Mutations in a nanobody designed against a Paenibacillus acyl carrier protein

The surface covered by the binder, a 121-residue nanobody, was a largely acidic stretch of helices and loops on an acyl carrier protein from Paenibacillus. All structures and outcomes described here were computed, and none was verified by experiment.

Target sequence: MNLQEFTKAFEEIVMVEEGTVQLTTELSSLDDWDSLSRASLLSVFEESFQLKVEESIVRNAATFQDIIDIVKDKLES

Starting binder sequence: QVQLQESGGGLVQPGGSLRLSCAASGRISSNYNMSWFRQAPGKEREFVAVALGRRGFTFYADSVQGRFTVSRDDAKNTVYLQMNSLKPEDTAVYYCAIRFRVGGRRSVTYWGQGTQVTVSS

Here is the predicted structure of the unmutated complex.
Amino acid sequence: MNLQEFTKAFEEIVMVEEGTVQLTTELSSLDDWDSLSRASLLSVFEESFQLKVEESIVRNAATFQDIIDIVKDKLES
Amino acid sequence: QVQLQESGGGLVQPGGSLRLSCAASGRISSNYNMSWFRQAPGKEREFVAVALGRRGFTFYADSVQGRFTVSRDDAKNTVYLQMNSLKPEDTAVYYCAIRFRVGGRRSVTYWGQGTQVTVSS
């Protein structure tokens, strides 16, 4: 899974249109950034990247860049 | 209003299969996310699977990967969870949740009442 694919999955999780999320996007500005969306995101981490991440780590993220930083070593080119 | 009707739970032997259904009544968007969660006695509710709306992405908890499959029948407003190679550890009440936009920037989430799955010899 590359950055573009991951970003599109994230946008579907948080119920926004394709192209809405930028690296600088504040997660608090996303109305659907809640425990349900975080559970879905953790499943993407586990399935697509074989990465087990504590929910608190994603809950404490401030921007989409912070989410990318968690997985950047796993993203394909 | 939307109501979710779960069905297909029951008692099954280890190694068996069950197919859960989650049928939505009422009007829903064609762009919806559907999730399955489960809760075993004395444990916290845990994520099982999600089917994301527009791109058809599906993701699974590690504990069910390769054994469970979600699928959608949009003509019937129904999502399925096919559970194969069931283990006693899969014993839980299974809940579905649906999330979709209702207008503007608002979304709604509905939860089902749950269906019991028991895997025991």
């Amino acid at each position: 899974m590359n950055l573009q694919e991951f970003t599109k999955a994230f946008e579907e999780i948080v119920m926004v249109e394709e192209g809405t999320v930028q690296l600088t996007t504040e997660l608090s500005s996303l109305d659907d950034w809640d425990s349900l969306s975080r559970a879905s995101l953790l499943s993407v981490f586990e399935e697509s990247f074989q990465l087990k991440v504590e929910e608190s780590i994603v809950r404490n993220a401030a921007t989409f860049q912070d989410i990318i930083d968690i997985v950047k070593d796993k993203l394909e080119s | 209003q939307v109501q979710l009707q779960e069905s297909g739970g029951g008692l099954v032997q280890p190694g068996g299969s069950l197919r859960l259904s989650c049928a939505a009544s009422g009007r829903i968007s064609s762009n919806y996310n559907m999730s399955w969660f489960r809760q075993a006695p004395g444990k916290e509710r845990e994520f099982v699977a999600v089917a994301l709306g527009r791109r058809g992405f599906t993701f699974y908890a590690d504990s069910v990967q390769g054994r469970f499959t979600v699928s959608r029948d949009d003509a019937k407003n129904t999502v399925y969870l096919q559970m194969n190679s069931l283990k006693p550890e899969d014993t839980a009440v299974y809940y579905c949740a649906i999330r979709f936009r209702v207008g503007g920037r608002r979304s709604v989430t509905y939860w089902g009442q749950g269906t019991q799955v028991t895997v025991s010899s």

Numbering runs sequentially along each chain, without an antibody scheme. Each round mutated the incumbent, the best binder so far, in its antigen-binding loops (CDR1 to CDR3).

Round 1 combined p.Val50Tyr and p.Phe59Ser in CDR2. Val50 had grazed target Ser40 and Ser43, while Phe59 lay against target Ser43, Val44 and Glu47. Following these mutations, the complex showed greatly impaired predicted binding. Tyr50 met target Ser40, Ser59 kept only Ser43, and the binder's framework lost backbone hydrogen bonds to target Glu46 and Glu47. Serine was probably too small to cover this helix.

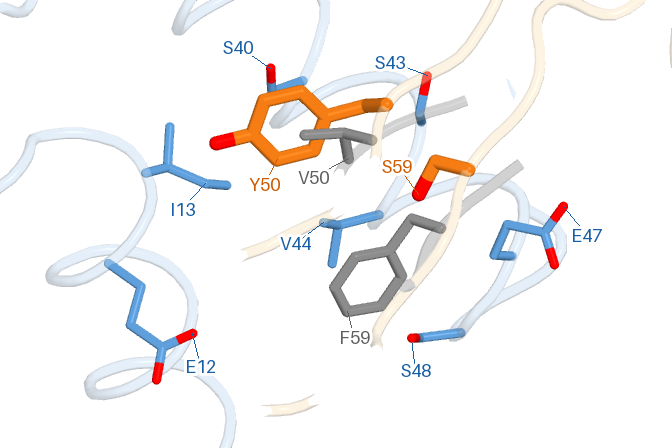
Mutations p.Phe59Ser and p.Val50Tyr near target Ser40, Ser43, Val44 and Glu47, with old side chains gray, new ones orange and target residues blue. These views use one predicted model apiece and draw its polar contacts as dashes; the description keeps to bonds found in a majority of the models.

Round 2 paired p.Ser107Gly and p.Thr109Ser in CDR3. Ser107 had hydrogen-bonded to target Asp32, and Thr109 had brushed target Leu36. These mutations were predicted to weaken binding greatly. No reliable pose emerged, so contacts could not explain the loss.

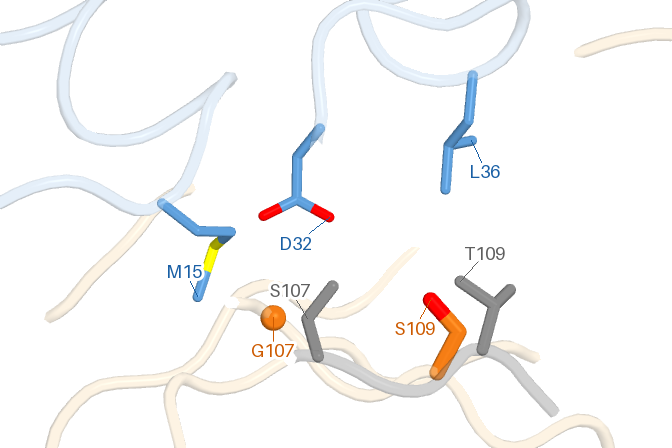
Mutations p.Ser107Gly and p.Thr109Ser near target Met15, Asp32 and Leu36.

Round 3 altered the same contacts with target Asp32 and Leu36 through p.Ser107Leu and p.Thr109Ser. Predicted affinity fell sharply, and the binder again could not be placed with confidence. The shared p.Thr109Ser may have contributed, but it was never tested alone.

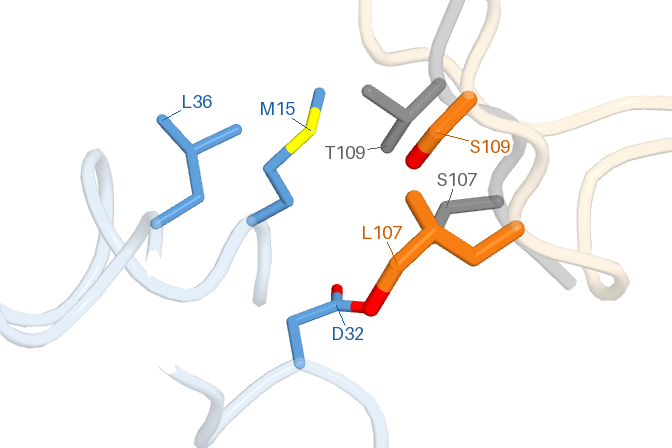
Mutations p.Ser107Leu and p.Thr109Ser near target Met15, Asp32 and Leu36.

Round 4 introduced p.Phe57Trp in CDR2 and p.Ser107Ala in CDR3, whose original residues touched target Ala9 and Asp32, respectively. The variant was predicted to bind more tightly than the incumbent and replaced it. Trp57 spread across target Glu5, Lys8 and Ala9, while Ala107 rested on target Met15 and made a backbone hydrogen bond to Asp32. Binder Arg54 and Arg106 gained contacts with target Glu12 and Asp31, respectively, although binder Arg99 lost its salt bridge to Asp32. The broader ring and the small nonpolar side chain may both have improved packing.

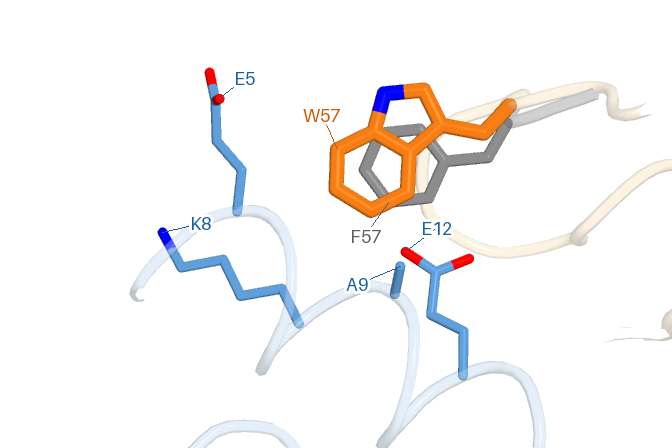
Mutation p.Phe57Trp near target Glu5, Lys8, Ala9 and Glu12.

Round 5 tested p.Arg55Ala in CDR2. Arg55 had formed salt bridges with target Glu12 and Glu18 while lying against the like-charged Lys8. Modelled binding was down relative to the incumbent. Ala55 made no lasting contact, suggesting that arginine's interactions had outweighed any repulsion from the lysine.

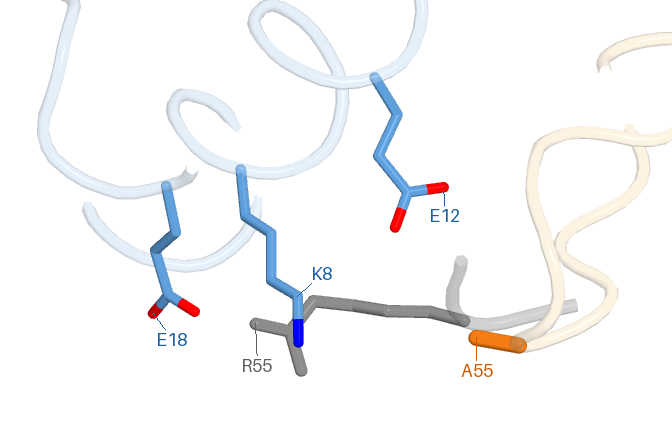
Mutation p.Arg55Ala near target Lys8, Glu12 and Glu18.

Round 6 joined p.Arg99Tyr and p.Arg101Lys in CDR3. Arg99 had lain against target Met15 and Leu36, with a salt bridge to Asp34 and a hydrogen bond to Ser37; Arg101 had engaged target Met15 and Asp32. After these mutations, the complex showed poorer predicted binding. Lys101 preserved its predecessor's contacts, whereas Tyr99 kept only the nonpolar ones, making the lost polar bonds the likelier cause.

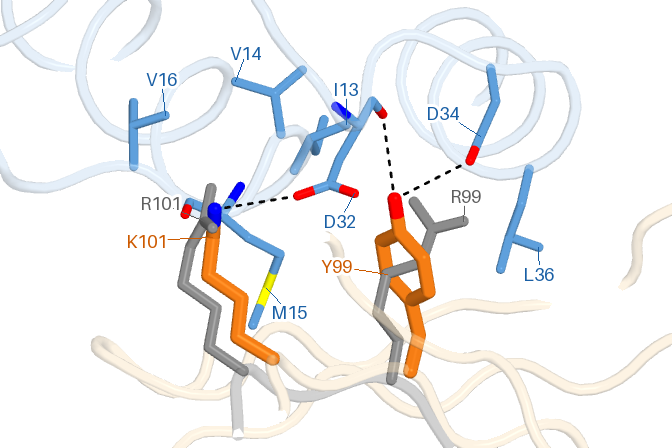
Mutations p.Arg99Tyr and p.Arg101Lys near target Met15, Asp32, Asp34 and Leu36.

Round 7 brought p.Asn33Gln in CDR1 and p.Phe100Arg in CDR3. Asn33 had hydrogen-bonded to the backbone of target Glu12 and touched Met15, which binder Phe100 only skimmed. The pair weakened computed binding. Gln33 kept those contacts and added a bond to the backbone of target Ile13, while Arg100 stayed peripheral, so the contacts left the decline unexplained.

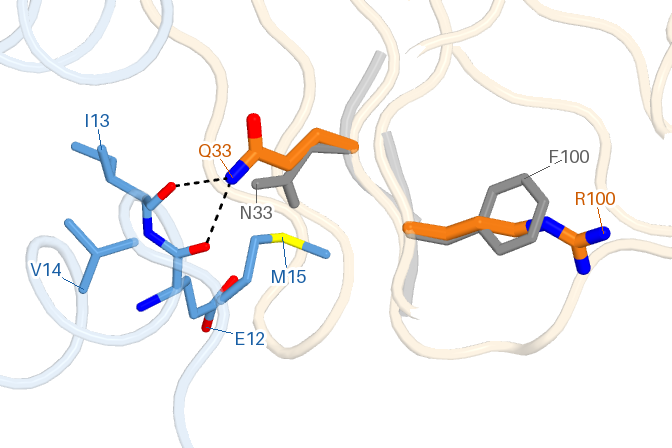
Mutations p.Asn33Gln and p.Phe100Arg near target Glu12, Ile13 and Met15.

Round 8 placed p.Gly53Leu and p.Arg55Tyr in CDR2. Gly53 had scarcely reached target Glu12, whereas Arg55 paired with both Glu12 and Glu18. Expected affinity went down. Leu53 made a backbone hydrogen bond to target Glu12, and Tyr55 touched target Lys8 and hydrogen-bonded to Glu18. As with alanine, the salt bridges at position 55 vanished, a plausible source of the loss.

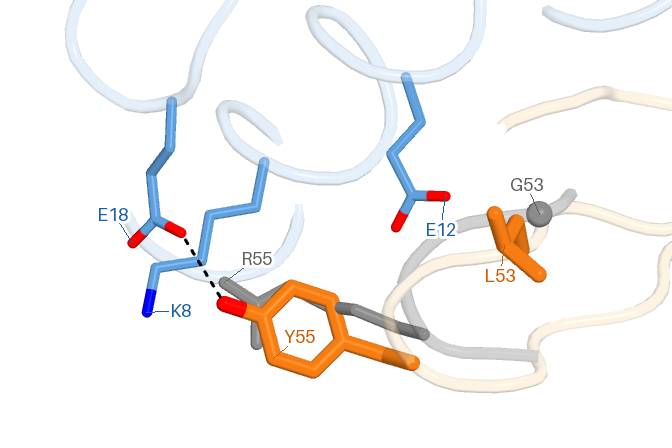
Mutations p.Arg55Tyr and p.Gly53Leu near target Lys8, Glu12 and Glu18.

Round 9 combined p.Phe59Val and p.Arg99Leu. In the incumbent, Phe59 covered target Met1, Ser43, Val44 and Glu47, and Arg99 bonded to target Asp34 and Ser37. The variant was predicted to bind far less tightly. It had no dependable pose, though removing a ring and a charge together may have loosened two separate anchors.

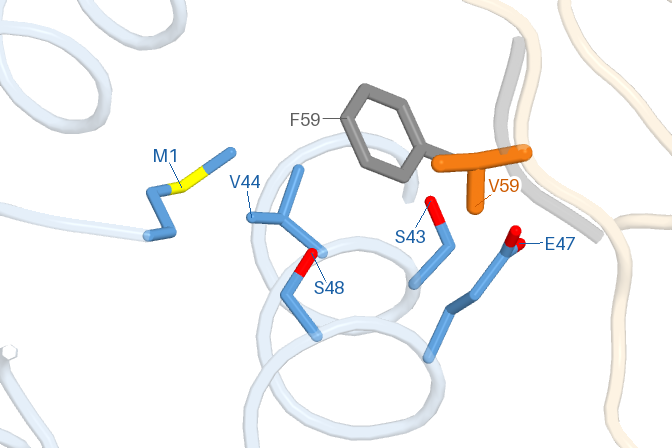
Mutation p.Phe59Val, overlaid on the earlier design's pose, near target Met1, Ser43, Val44 and Glu47.

Round 10 applied p.Val50His and p.Phe59Leu, where valine had lightly met target Ser40 and Ser43 and phenylalanine had covered the adjoining helix surface. Computed binding was far below the incumbent's. The binder's placement was uncertain, leaving no new contacts to interpret.

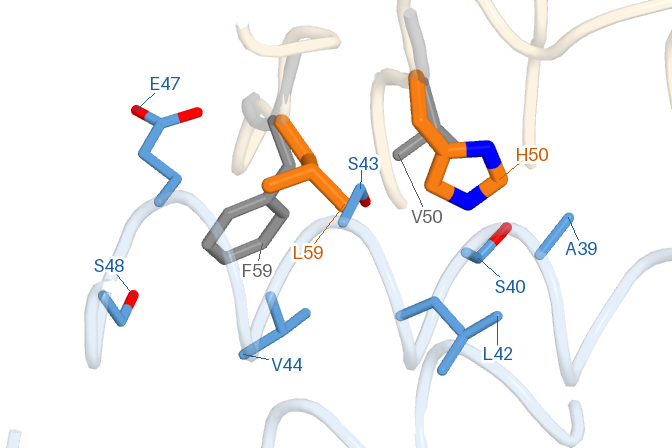
Mutations p.Phe59Leu and p.Val50His, overlaid on the earlier design's pose, near target Ser40, Ser43, Val44 and Glu47.

Round 11 coupled p.Leu52Ile in CDR2 with p.Arg99Ile. Leu52 had rested on target Glu12 and Ile13, and Arg99 had spanned target Met15, Asp34, Leu36 and Ser37. With these mutations, the complex showed severely impaired predicted binding. No trustworthy pose resulted; isoleucine's inability to replace arginine's polar bonds was one possible cause.

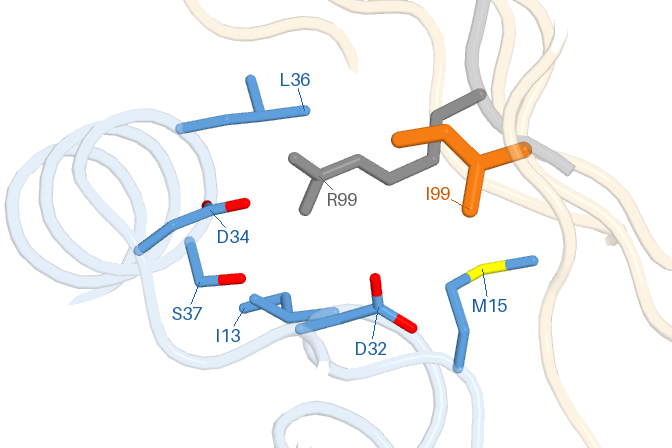
Mutation p.Arg99Ile near target Met15, Asp34, Leu36 and Ser37.

Round 12 made p.Arg54Trp and p.Phe59Leu in CDR2. Arg54 had contacted target Glu12 and formed a salt bridge with Glu17, while Phe59 lay over the helix around target Val44. Together they greatly weakened modelled binding. Trp54 settled on target Lys8, Ala9 and Glu12 without the salt bridge, and Leu59 touched target Ser40, Ser43, Val44 and Glu47. The new packing apparently could not make up for the lost charge, the lost ring at position 59, or both.

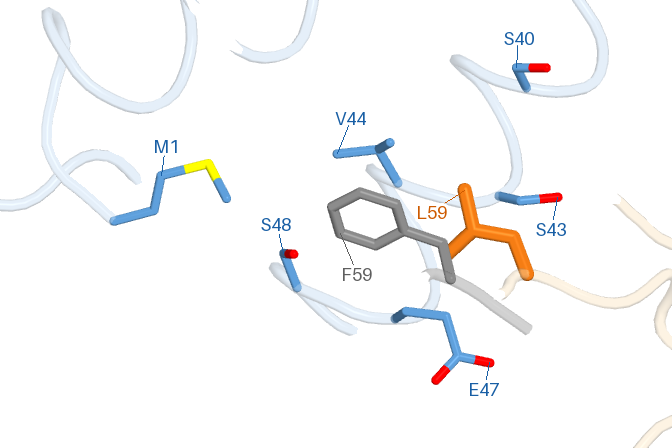
Mutation p.Phe59Leu near target Ser40, Ser43, Val44 and Glu47.

Round 13 tested p.Leu52Asn and p.Phe59Tyr, replacing the leucine on target Glu12 and Ile13 and the phenylalanine centred on target Val44. Predicted affinity dropped steeply. The binder shifted, with Asn52 hydrogen-bonding to target Ser40 and Ser43 and Tyr59 lying on target Ala39, Leu42 and Ser43. Binder Asn33 and Arg54 lost their hydrogen bonds to target Glu12. Added polarity at two hydrophobic positions may have favored this displaced arrangement.

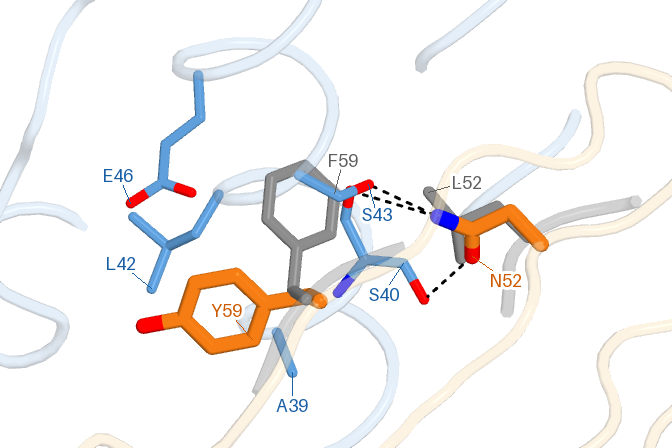
Mutations p.Phe59Tyr and p.Leu52Asn near target Ala39, Ser40, Leu42 and Ser43, with the old binder overlaid on the new pose.

Round 14 paired p.Arg99Tyr and p.Arg105Asn in CDR3, where the arginines had formed salt bridges with target Asp34 and Asp31, respectively. The variant was expected to bind much less tightly than the incumbent. Tyr99 stayed on target Met15 and Leu36 and bonded to the Ile13 backbone, while Asn105 touched target Val16. Removing two positive charges beside an acidic loop probably accounted for the decline.

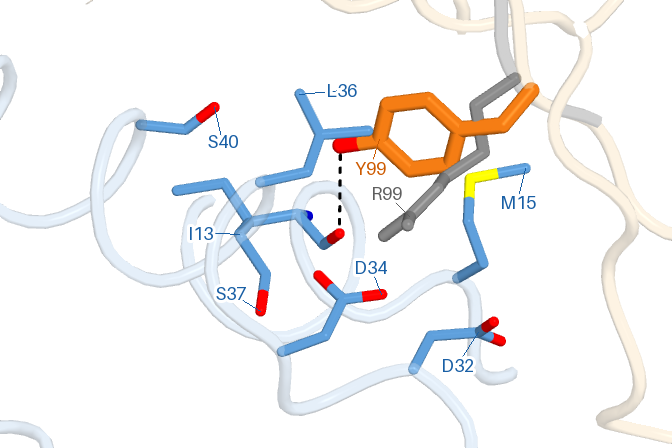
Mutation p.Arg99Tyr near target Ile13, Met15, Asp34 and Leu36.

Round 15 introduced p.Trp57Tyr and p.Ala107Gly. Trp57 had covered target Glu5, Lys8 and Ala9, and Ala107 had contacted target Met15 and Asp32. Predicted binding was sharply down against the incumbent. In a shifted pose, Tyr57 moved to target Val44, Glu47 and Ser48, and Gly107 kept its backbone bond to target Asp32 but lost Met15. Either reduction in side-chain size could have let the binder slide.

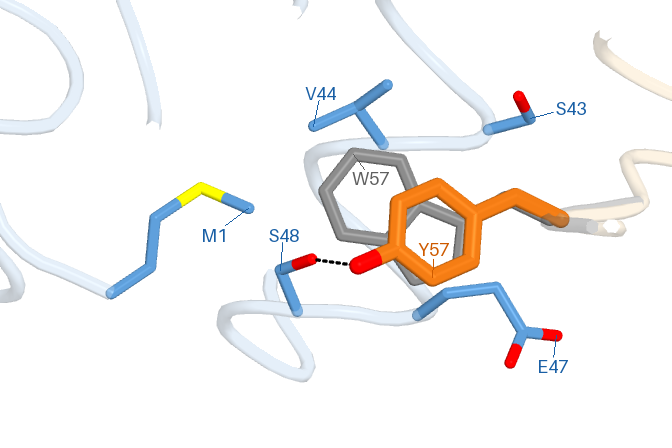
Mutation p.Trp57Tyr near target Val44, Glu47 and Ser48, with the old binder overlaid on the new pose.

Round 16 changed only the alanine beside target Met15 and Asp32, through p.Ala107Leu. Following this mutation, the complex showed impaired computed binding. Leu107 touched both residues but lacked the backbone hydrogen bond, and binder Arg101 and Arg106 lost their packing against target Met15 and Asp31, respectively. The bulkier side chain probably pushed CDR3 out of place.

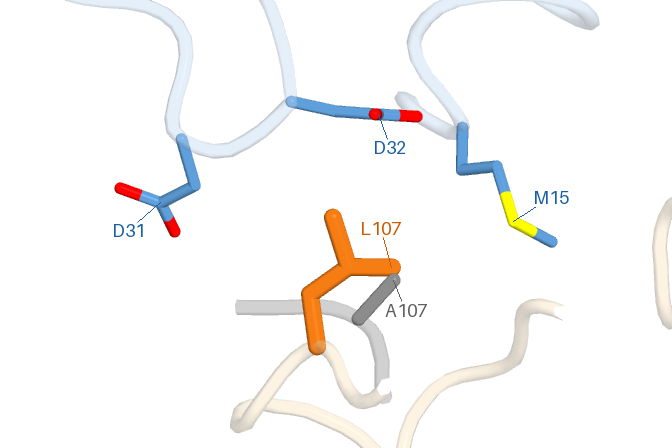
Mutation p.Ala107Leu near target Met15, Asp31 and Asp32.

Round 17 tested p.Val50Leu, at a residue in marginal contact with target Ser40 and Ser43. The mutation left predicted binding about as it was and was not retained. Leu50 reached target Ser40 more fully, and binder Leu52 and Gln65 gained contacts, but binder Phe47 lost target Ala39. These small changes may have offset one another.

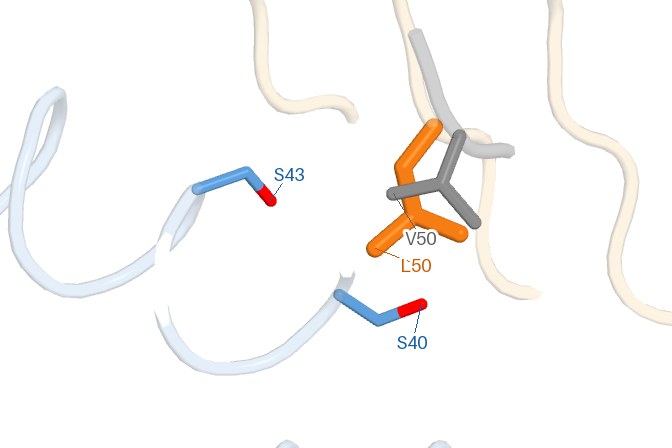
Mutation p.Val50Leu near target Ser40 and Ser43.

Round 18 examined p.Arg101Lys alone. Arg101 had lain against target Met15, hydrogen-bonded to its backbone and formed a salt bridge with Asp32. Predicted affinity rose, and the variant became the incumbent. Lys101 kept both interactions with target Met15 but showed no salt bridge in this model, so the contacts did not explain the gain. The result further implicated p.Arg99Tyr in the decline of round 6.

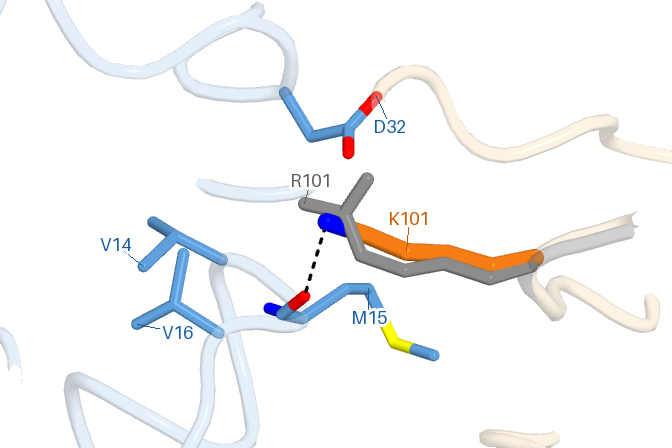
Mutation p.Arg101Lys near target Val14, Met15, Val16 and Asp32.

Round 19 combined p.Ser29Pro in CDR1 and p.Val108Ile in CDR3, at positions without persistent target contact. The variant was predicted to bind more tightly than the incumbent and succeeded it. Neither new residue engaged the target. Proline restricts the backbone and isoleucine adds nonpolar bulk, so either might have steadied a loop, but this remained conjecture.

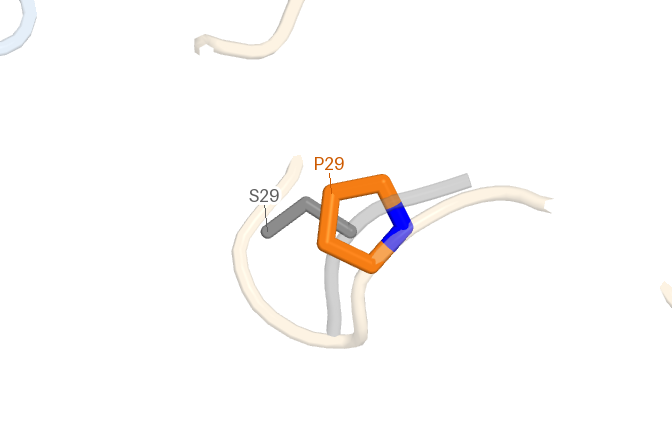
Mutation p.Ser29Pro, with no target residue close enough to be drawn.

The best design overall was that of round 19, carrying p.Ser29Pro, p.Phe57Trp, p.Arg101Lys, p.Ser107Ala and p.Val108Ile. Its predicted binding was far better than that of the starting design, and its confidently modelled interface included a salt bridge from binder Lys101 to target Asp32.

Final binder sequence: QVQLQESGGGLVQPGGSLRLSCAASGRIPSNYNMSWFRQAPGKEREFVAVALGRRGWTFYADSVQGRFTVSRDDAKNTVYLQMNSLKPEDTAVYYCAIRFKVGGRRAITYWGQGTQVTVSS

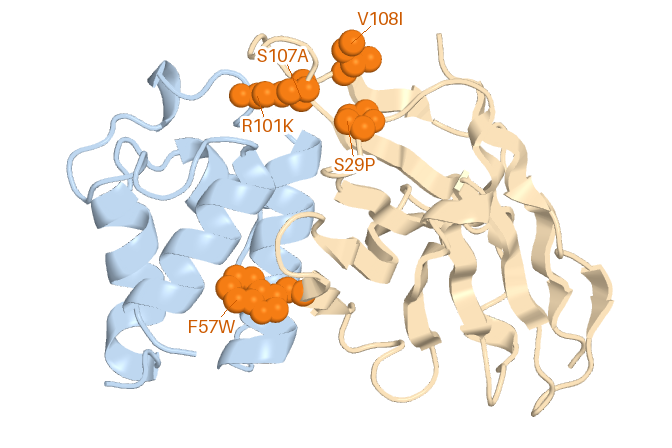
The final complex, with the target pale blue, the binder pale orange and side chains that differ from the start as orange spheres.

Taken together, the predictions favored positive charges facing the target's acidic residues: binder Arg54 at target Glu17, Arg55 at Glu12 and Glu18, Arg99 at Asp34, and Lys101 at Asp32. They also favored hydrophobic cover for the helices, with binder Trp57 over target Glu5, Lys8 and Ala9, Leu52 over Glu12 and Ile13, and Phe59 over Ser43, Val44 and Glu47. A small alanine suited binder position 107, beside target Met15. Binder Asn33 and the unmutated framework residues Phe37, Phe47, Tyr60, Asp62 and Gln65 extended the interface.

The predictions disfavored neutral residues at binder positions 55 and 99, leucine's bulk at 107, and every variant that replaced Leu52, Arg54, Trp57 or Phe59. Of these cautions, only those for positions 55 and 107 rested on single mutations; the others were inferred from pairs.